How can an antibody grip a surface where charged and greasy side chains lie side by side? On subunit F of an archaeal A-type ATP synthase, the site in question mixes lysines, arginines and acids with nonpolar patches on helices and strands. Covering those patches is generally favorable, but any charge stripped of water along the way needs a new partner. Every structure and every change in binding described here comes from computation, not experiment.

The target sequence is: MAGMEIVAIGDRDTVIGFKLAGVSSAFEVDDPESAKRILKDVFQMQNVGVVIITEKLADQIRAFIERLTESADLPILIEVPDKTGPKGGPDPIQALIKKAVGIEIKI

The starting binder, an antibody Fv, is: VH: EVQLQQFGAELVKPGASVKISCKASGYTFPLDTIDWVKQSHGKSLEWIGDIDLGDGVTVYNQKFKGKATLTVDKSSSTAYMELRSLTSEDTAIYYCARGERNPLYHWGQGTSVTVSS VL: DIVMTQSPSSLSVSAGEKVTMSCKSSQSDSNSDFLAKFLAWYQQKPGQPPKLLISGASNRASGVPDRFTGSGSGTDFTLTISSVQAEDLAVYYCQNAFGDSKTFGAGTKLELK

Backbone model:
């Protein structure tokens, strides 16, 4: 059965926001080499449907991300802004998650 | 079937460098990597890092940055690890290993590196 | 960094006995269920390279006998050998295979009386 997981990586504030929004597999990552390792591990899994990464971190490893996404149909990688927070009105992280789920995995 | 070939022993002096090889044969996936693992006599295993066989992209354990350099010759499917500034603490067996969508499923026989004063 | 703690450090048993050994991960946050999918067990016989026994905490690798069982979740994992055989003399290592440290435990040495 396709119990597709969502994995998020980013800075502390973003990870806290994703965990509050119900994404339990969220990793605080500060440096590009750690991000590359986590992404490689996640892309080798068969049950991950979506990977969410902050734009700041993604920009530091752009070539690596392009190689990963060319070699696999899943997971789908989604980039989000680093400055997601409660000041933006309705919970913007939950909105991003709903958009990702509604677009990619809706059954 | 995947096979990893390593050669058995290197005797080197402190301060020198050594470069050891791991020849891979058999099936190769996209994202396929060769991992390197250190084992000192009677001690546990330490992951050093890995290198992608297709494009040479490396990831290192922070402990081994500056000590180990991983490279690959794509045409011969051979991975290399160079250890520099050798000390007695580098005396160990060094394994190469390869995963199939999982932890390290295939292992070479190891190369014994002995650093003697 | 994630520390993998194995216990006991050694076991001495007779052939046919059941043995159980423990591996505990220092990673104890909300990610632990995901991280269990990267928990591996290896067997290393004297003079040989390690051999993968268990992946994903409980999935036996190809060719591994049924007497080897991996179990556990979160941060606590167990390898059980239901009826130890002479060829099982080895050191057993657990490993967190996720991330940039890929940490191994210190090992549990199995000896036969």
């Amino acid at each position: 059965m396709a119990g597709m997981e969502i994995v998020a990586i980013g800075d502390r504030d973003t990870v806290i926001g994703f965990k509050l929004a119900g994404v339990s597999s969220a990793f605080e990552v500060d440096d590009p080499e750690s991000a590359k390792r986590i992404l490689k591990d996640v892309f080798q899994m068969q049950n991950v449907g979506v990977v969410i990464i902050t734009e700041k971190l993604a920009d530091q490893i752009r070539a690596f991300i392009e190689r990963l996404t060319e070699s696999a149909d899943l997971p789908i990688l989604i980039e989000v802004p680093d400055k997601t927070g409660p000041k933006g009105g309705p919970d913007p992280i939950q909105a991003l998650i709903k958009k990702a789920v509604g677009i990619e995995i809706k059954i | 079937e995947v096979q990893l070939q390593q050669f058995g022993a290197e005797l080197v002096k402190p301060g020198a460098s050594v470069k050891i090889s791991c020849k891979a044969s058999g099936y190769t996936f996209p994202l396929d990597t060769i991992d390197w693992v250190k084992q000192s006599h009677g001690k546990s295993l330490e992951w050093i890092g890995d290198i992608d066989l297709g494009d040479g992209v490396t990831v290192y354990n922070q402990k081994f940055k500056g000590k180990a350099t991983l490279t690959v010759d794509k045409s011969s499917s051979t991975a290399y690890m160079e250890l520099r500034s050798l000390t007695s603490e580098d005396t160990a067996i060094y394994y190469c290993a390869r995963g199939e969508r999982n932890p390290l499923y295939h292992w070479g026989q190891g190369t014994s590196v002995t650093v003697s004063s | 960094d994630i520390v993998m703690t194995q216990s006991p450090s050694s076991l001495s048993v007779s052939a046919g006995e059941k043995v159980t050994m423990s591996c505990k991960s220092s990673q104890s946050d909300s990610n632990s269920d995901f991280l269990a999918k990267f928990l591996a067990w290896y067997q290393q016989k004297p003079g040989q390279p390690p051999k993968l026994l268990i992946s994903g905490a409980s999935n036996r690798a190809s060719g591994v006998p049924d007497r080897f069982t991996g179990s556990g979740s979160g941060t606590d994992f167990t390898l059980t050998i239901s009826s130890v055989q002479a060829e099982d003399l080895a050191v057993y290592y657990c490993q967190n295979a996720f991330g940039d440290s890929k940490t191994f435990g210190a090992g549990t040495k199995l000896e036969l009386k």

Binder residues carry HC or LC for heavy or light chain, and residues without a prefix belong to the target. Numbering runs sequentially along each chain, not by an antibody scheme. Each candidate is built on and compared with the current lead, initially the starting design.

Problem: Does HC V57→F, in CDR-H2, reduce the binder's predicted affinity for the target?

Solution: No, it leaves it about as is. Valine rests against F64 and R67, while phenylalanine keeps F64 and exchanges R67 for K36. Elsewhere a salt bridge to K40 appears and several contacts with R37 vanish. The gains and losses seem to cancel, and valine stays.

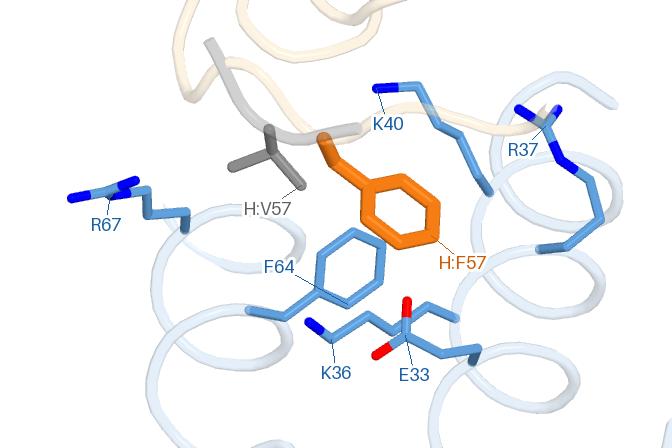
HC V57→F is shown with the old side chain gray, the new one orange, and target residues including K36, F64 and R67 blue. In every panel, a dashed line is a polar contact in that particular model; the discussion ignores those that don't recur across predictions.

Problem: If HC L31→I went into CDR-H1, would the complex be more or less stable?

Solution: About equally stable, by prediction. Leucine touches F43 and L68, and its backbone hydrogen-bonds to Q44. Isoleucine, equally greasy but branched nearer the backbone, meets K40, F64, R67 and L68 instead. Either set of contacts apparently serves, so the current lead stands.

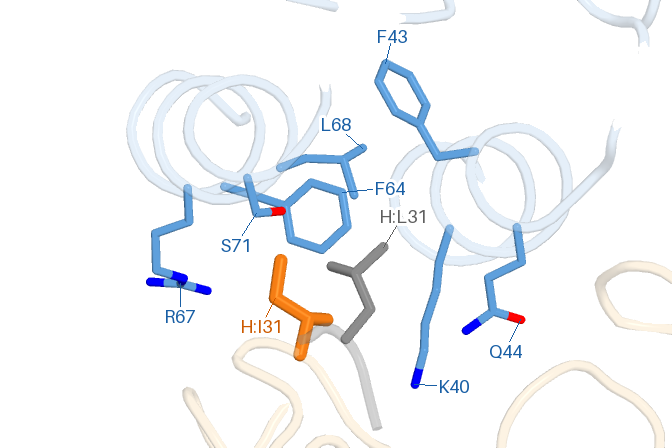
HC L31→I is shown with target K40, F43, Q44, F64, R67 and L68.

Problem: How is binding affected by HC R101→N, in CDR-H3?

Solution: Positively, in the model, and this candidate becomes the current lead. Arginine only grazes Q44 and Q46, and asparagine only grazes Q44, so local contacts explain little. Elsewhere HC D55 gains a salt bridge to K36, and contacts around R37 rearrange. Shedding a positive charge may help against a site with so many basic residues.

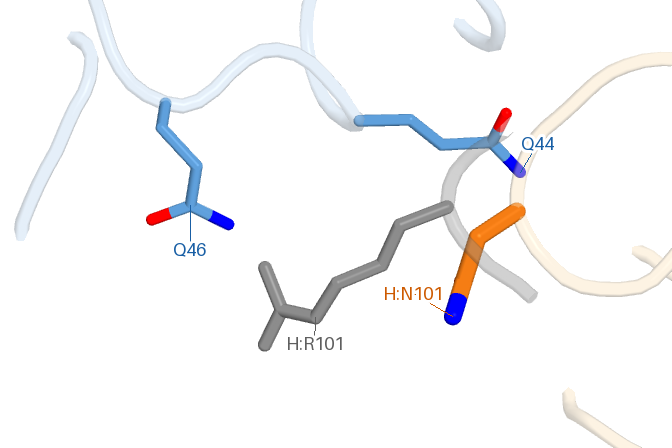
HC R101→N is shown with target Q44 and Q46.

Problem: Does LC F98→M, in CDR-L3, lower the expected affinity?

Solution: Yes, sharply, and it is discarded. Phenylalanine sits against F27, I38, D41 and V42, a largely nonpolar patch spanning a strand and a helix. The methionine candidate cannot be placed reliably, so its contacts are unknown. A flexible chain may be a poor substitute for a flat, rigid ring.

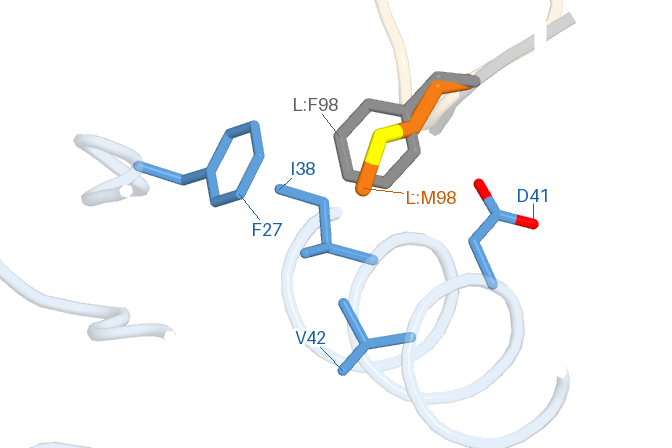
LC F98→M is shown with target F27, I38, D41 and V42.

Problem: With HC D50→Y in CDR-H2, would the complex be more or less stable?

Solution: Far less stable, the prediction says. Aspartate forms a salt bridge with R37, whereas tyrosine lies against K40 with no charge to offer. The bridge from HC D55 to K36 also goes, and new light-chain bridges to R37 and D41 evidently do not compensate. A bulky neutral ring probably suits this basic stretch poorly, and aspartate remains.

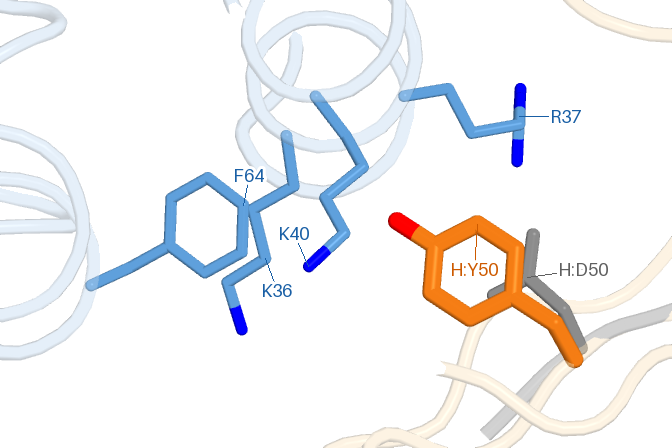
HC D50→Y is shown with target K36, R37, K40 and F64, the old binder laid onto the new pose.

Problem: How does HC N102→D, in CDR-H3, affect computed binding?

Solution: It doesn't, really. Asparagine just brushes Q44, and aspartate finds no lasting partner, although LC D29 picks up a salt bridge to K19. The position seems too peripheral for this swap to matter, and the current lead is unchanged.

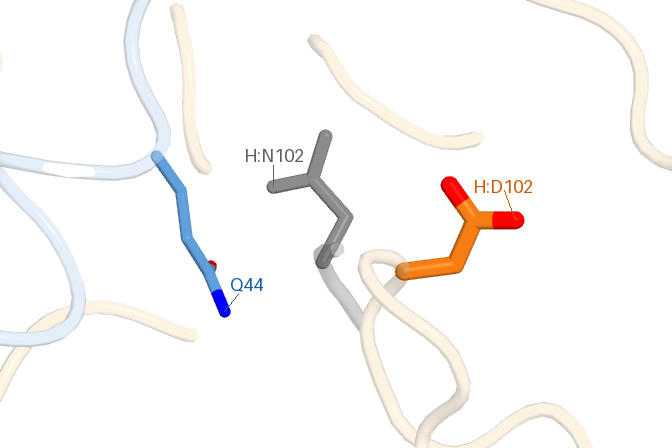
HC N102→D is shown with target Q44.

Problem: Does LC F98→I weaken predicted binding?

Solution: Yes, greatly, so phenylalanine stays. As with methionine, no trustworthy arrangement of the complex emerges to compare with the ring's contacts at F27, I38, D41 and V42. Isoleucine is thoroughly hydrophobic, which suggests that this patch needs a particular size and shape as well.

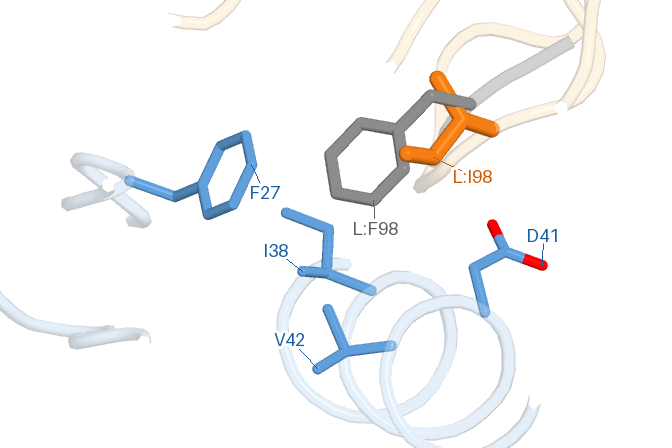
LC F98→I is shown with target F27, I38, D41 and V42.

Problem: If HC L31→P went into the binder, would the modelled complex gain or lose stability?

Solution: It would lose stability, and the mutation is dropped. In the current lead, leucine leans on K40, while proline holds no consistent contact. Several CDR-H2 contacts also rearrange. Since isoleucine is tolerated, proline's shorter reach or constrained backbone is a plausible cause.

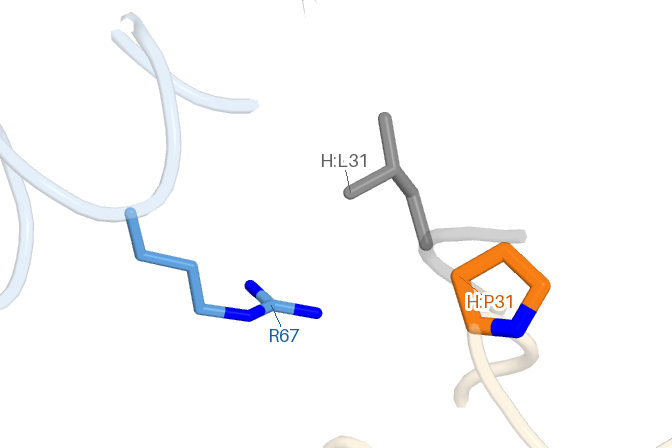
HC L31→P is shown with target R67, the old binder laid onto the new pose.

Problem: What does LC S30→D, in CDR-L1, do to binding?

Solution: Very little, by prediction. Serine hydrogen-bonds to the backbone of S24. Aspartate merely skims S24 and K19, forming no salt bridge with the lysine. That hydrogen bond therefore looks dispensable, but with nothing gained, serine stays.

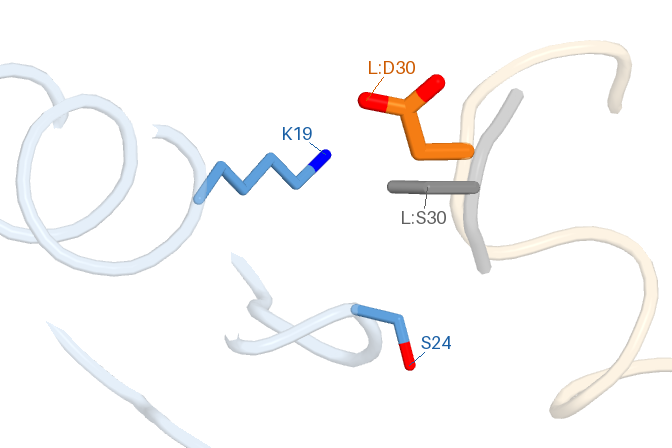
LC S30→D is shown with target K19 and S24.

Problem: Does LC F98→W reduce the computed affinity?

Solution: Yes, though less than methionine or isoleucine does. Tryptophan reaches the same F27, I38, D41 and V42 as phenylalanine, but the heavy chain loses contacts with K36 and R37 while gaining others with K40 and D41. An aromatic ring seems to preserve the local fit, while the larger one may disturb how the Fv sits. Phenylalanine is retained.

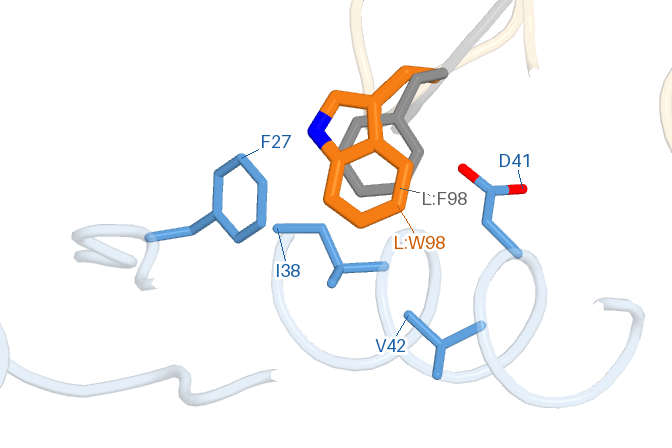
LC F98→W is shown with target F27, I38, D41 and V42.

Problem: Would LC S30→P make the complex more or less stable?

Solution: Much less stable in the model, and it is set aside. Proline gives up the hydrogen bond to S24 and hardly reaches K19, while LC F34 loses V42 and LC L35 loses F27. Aspartate gives up the S24 bond and the V42 contact without penalty, so the likelier cause is that proline reshapes the loop.

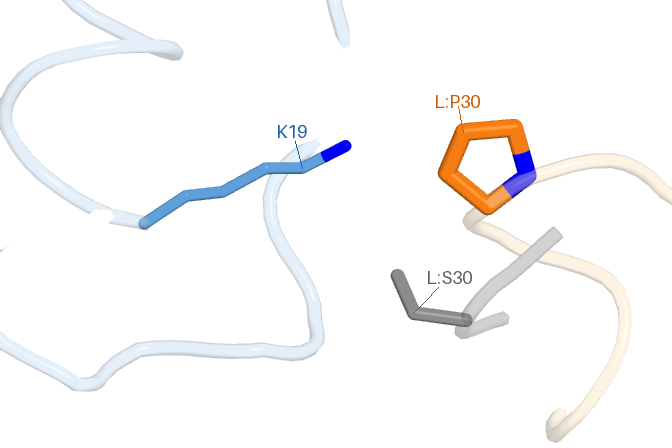
LC S30→P is shown with target K19, the old binder laid onto the new pose.

Problem: How is predicted binding affected by HC V57→M?

Solution: Negatively, so valine remains. In the current lead, valine touches E33 and its backbone hydrogen-bonds to R37. Methionine settles against A63, F64 and R67 instead. Meanwhile HC D50 switches its salt bridge from R37 to K40, and HC D55 loses K36. Phenylalanine is tolerated here in the starting design, so this rearrangement or methionine's flexibility is a better suspect than size alone.

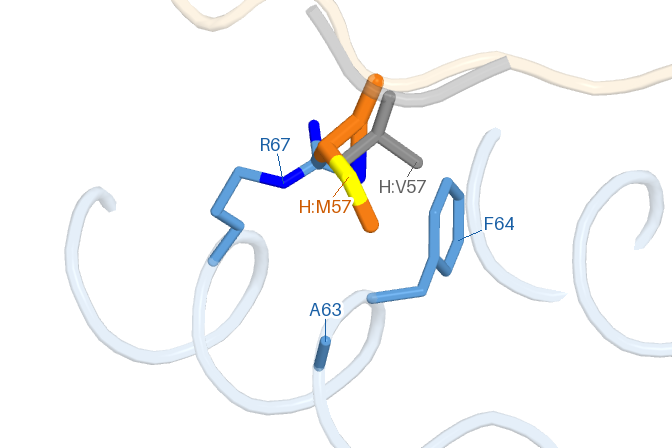
HC V57→M is shown with target A63, F64 and R67, the old binder laid onto the new pose.

Problem: Does HC G99→R, in CDR-H3, reduce the expected affinity?

Solution: No, it raises it, and this candidate becomes the current lead. Glycine has no persistent contact, whereas arginine reaches out to form a salt bridge with D41 and a hydrogen bond with Q44. The binder shifts on the target: HC T33 also bonds to Q44, HC D50 trades R37 for K40, and HC D52 loses R67. The new polar links plausibly drive the gain, though the repositioning may contribute.

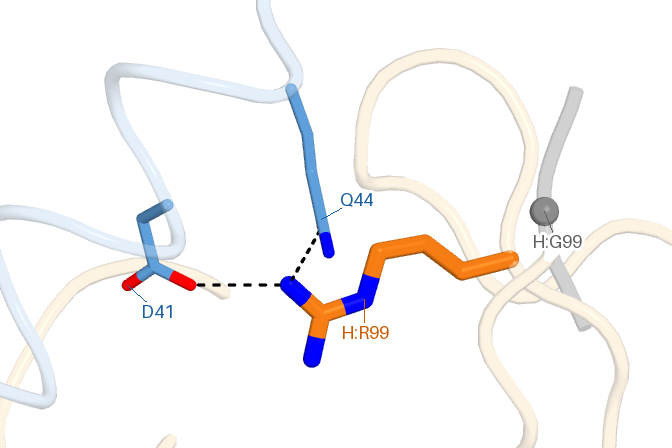
HC G99→R is shown with target D41 and Q44, the old binder laid onto the new pose.

Problem: If HC V59→F went into CDR-H2, would the complex be more or less stable?

Solution: More stable, as computed, and the mutation joins the current lead. Both side chains meet K36, R37, K40 and F64, but the ring probably covers more of F64 and of the basic residues' hydrocarbon stems. HC L31 also regains F43, L68 and its backbone bond to Q44, while some other contacts with R37 and K40 lapse.

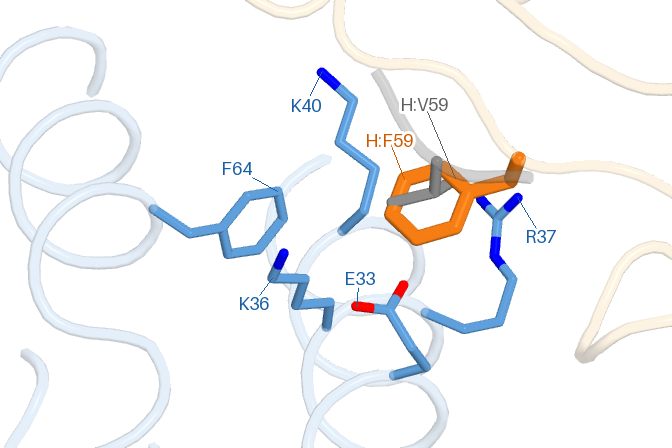
HC V59→F is shown with target E33, K36, R37, K40 and F64.

Problem: How does binding respond to HC D50→E?

Solution: Hardly at all, in the prediction. Aspartate pairs with R37 again in the current lead, and glutamate makes the same salt bridge. Set beside the tyrosine result, this suggests that charge matters more than exact length. Aspartate stays.

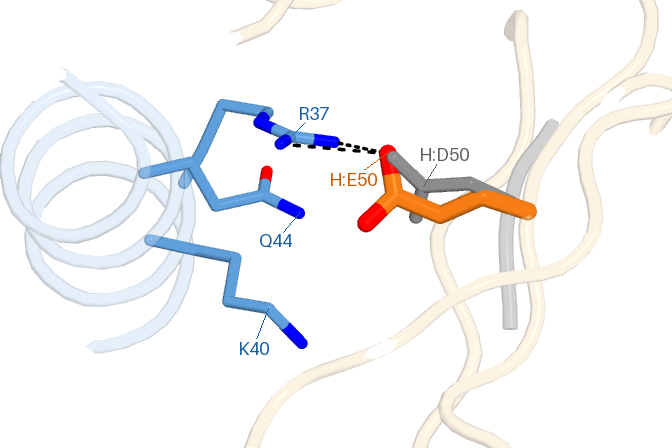
HC D50→E is shown with target R37, K40 and Q44.

The best design overall carries HC R101→N / HC G99→R / HC V59→F. It is predicted to bind far better than the start, and its interface is modelled with confidence.

Its sequence is: VH: EVQLQQFGAELVKPGASVKISCKASGYTFPLDTIDWVKQSHGKSLEWIGDIDLGDGVTFYNQKFKGKATLTVDKSSSTAYMELRSLTSEDTAIYYCARRENNPLYHWGQGTSVTVSS VL: DIVMTQSPSSLSVSAGEKVTMSCKSSQSDSNSDFLAKFLAWYQQKPGQPPKLLISGASNRASGVPDRFTGSGSGTDFTLTISSVQAEDLAVYYCQNAFGDSKTFGAGTKLELK

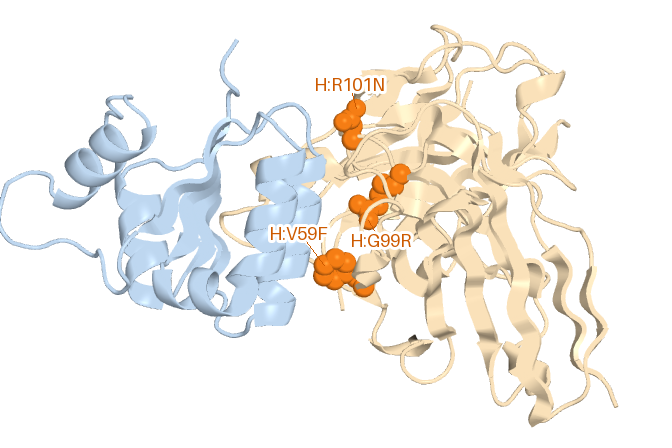
The whole final complex is shown with the target pale blue, the binder pale orange, and side chains that differ from the start as orange spheres.

The predictions favor a binder that covers both nonpolar regions of this site. LC F98, with LC F34 and LC L35, covers the area around F27, and phenylalanine is preferred at LC 98 over every alternative tried. On the helices, they favor an aromatic ring at HC 59 against F64, and leucine or isoleucine at HC 31 near L68.

Among polar positions, they favor an acid at HC 50 facing R37, arginine at HC 99, and asparagine over arginine at HC 101. In the final model, HC R99 keeps its bond to Q44 but lies near the like-charged R37, and the salt bridge to D41 comes from LC K102. HC D52 and HC D55 pair with K40 and R67, though neither is tested by mutation. The predictions argue against proline at HC 31 or LC 30, tyrosine at HC 50, methionine at HC 57, and removing or enlarging the ring at LC 98.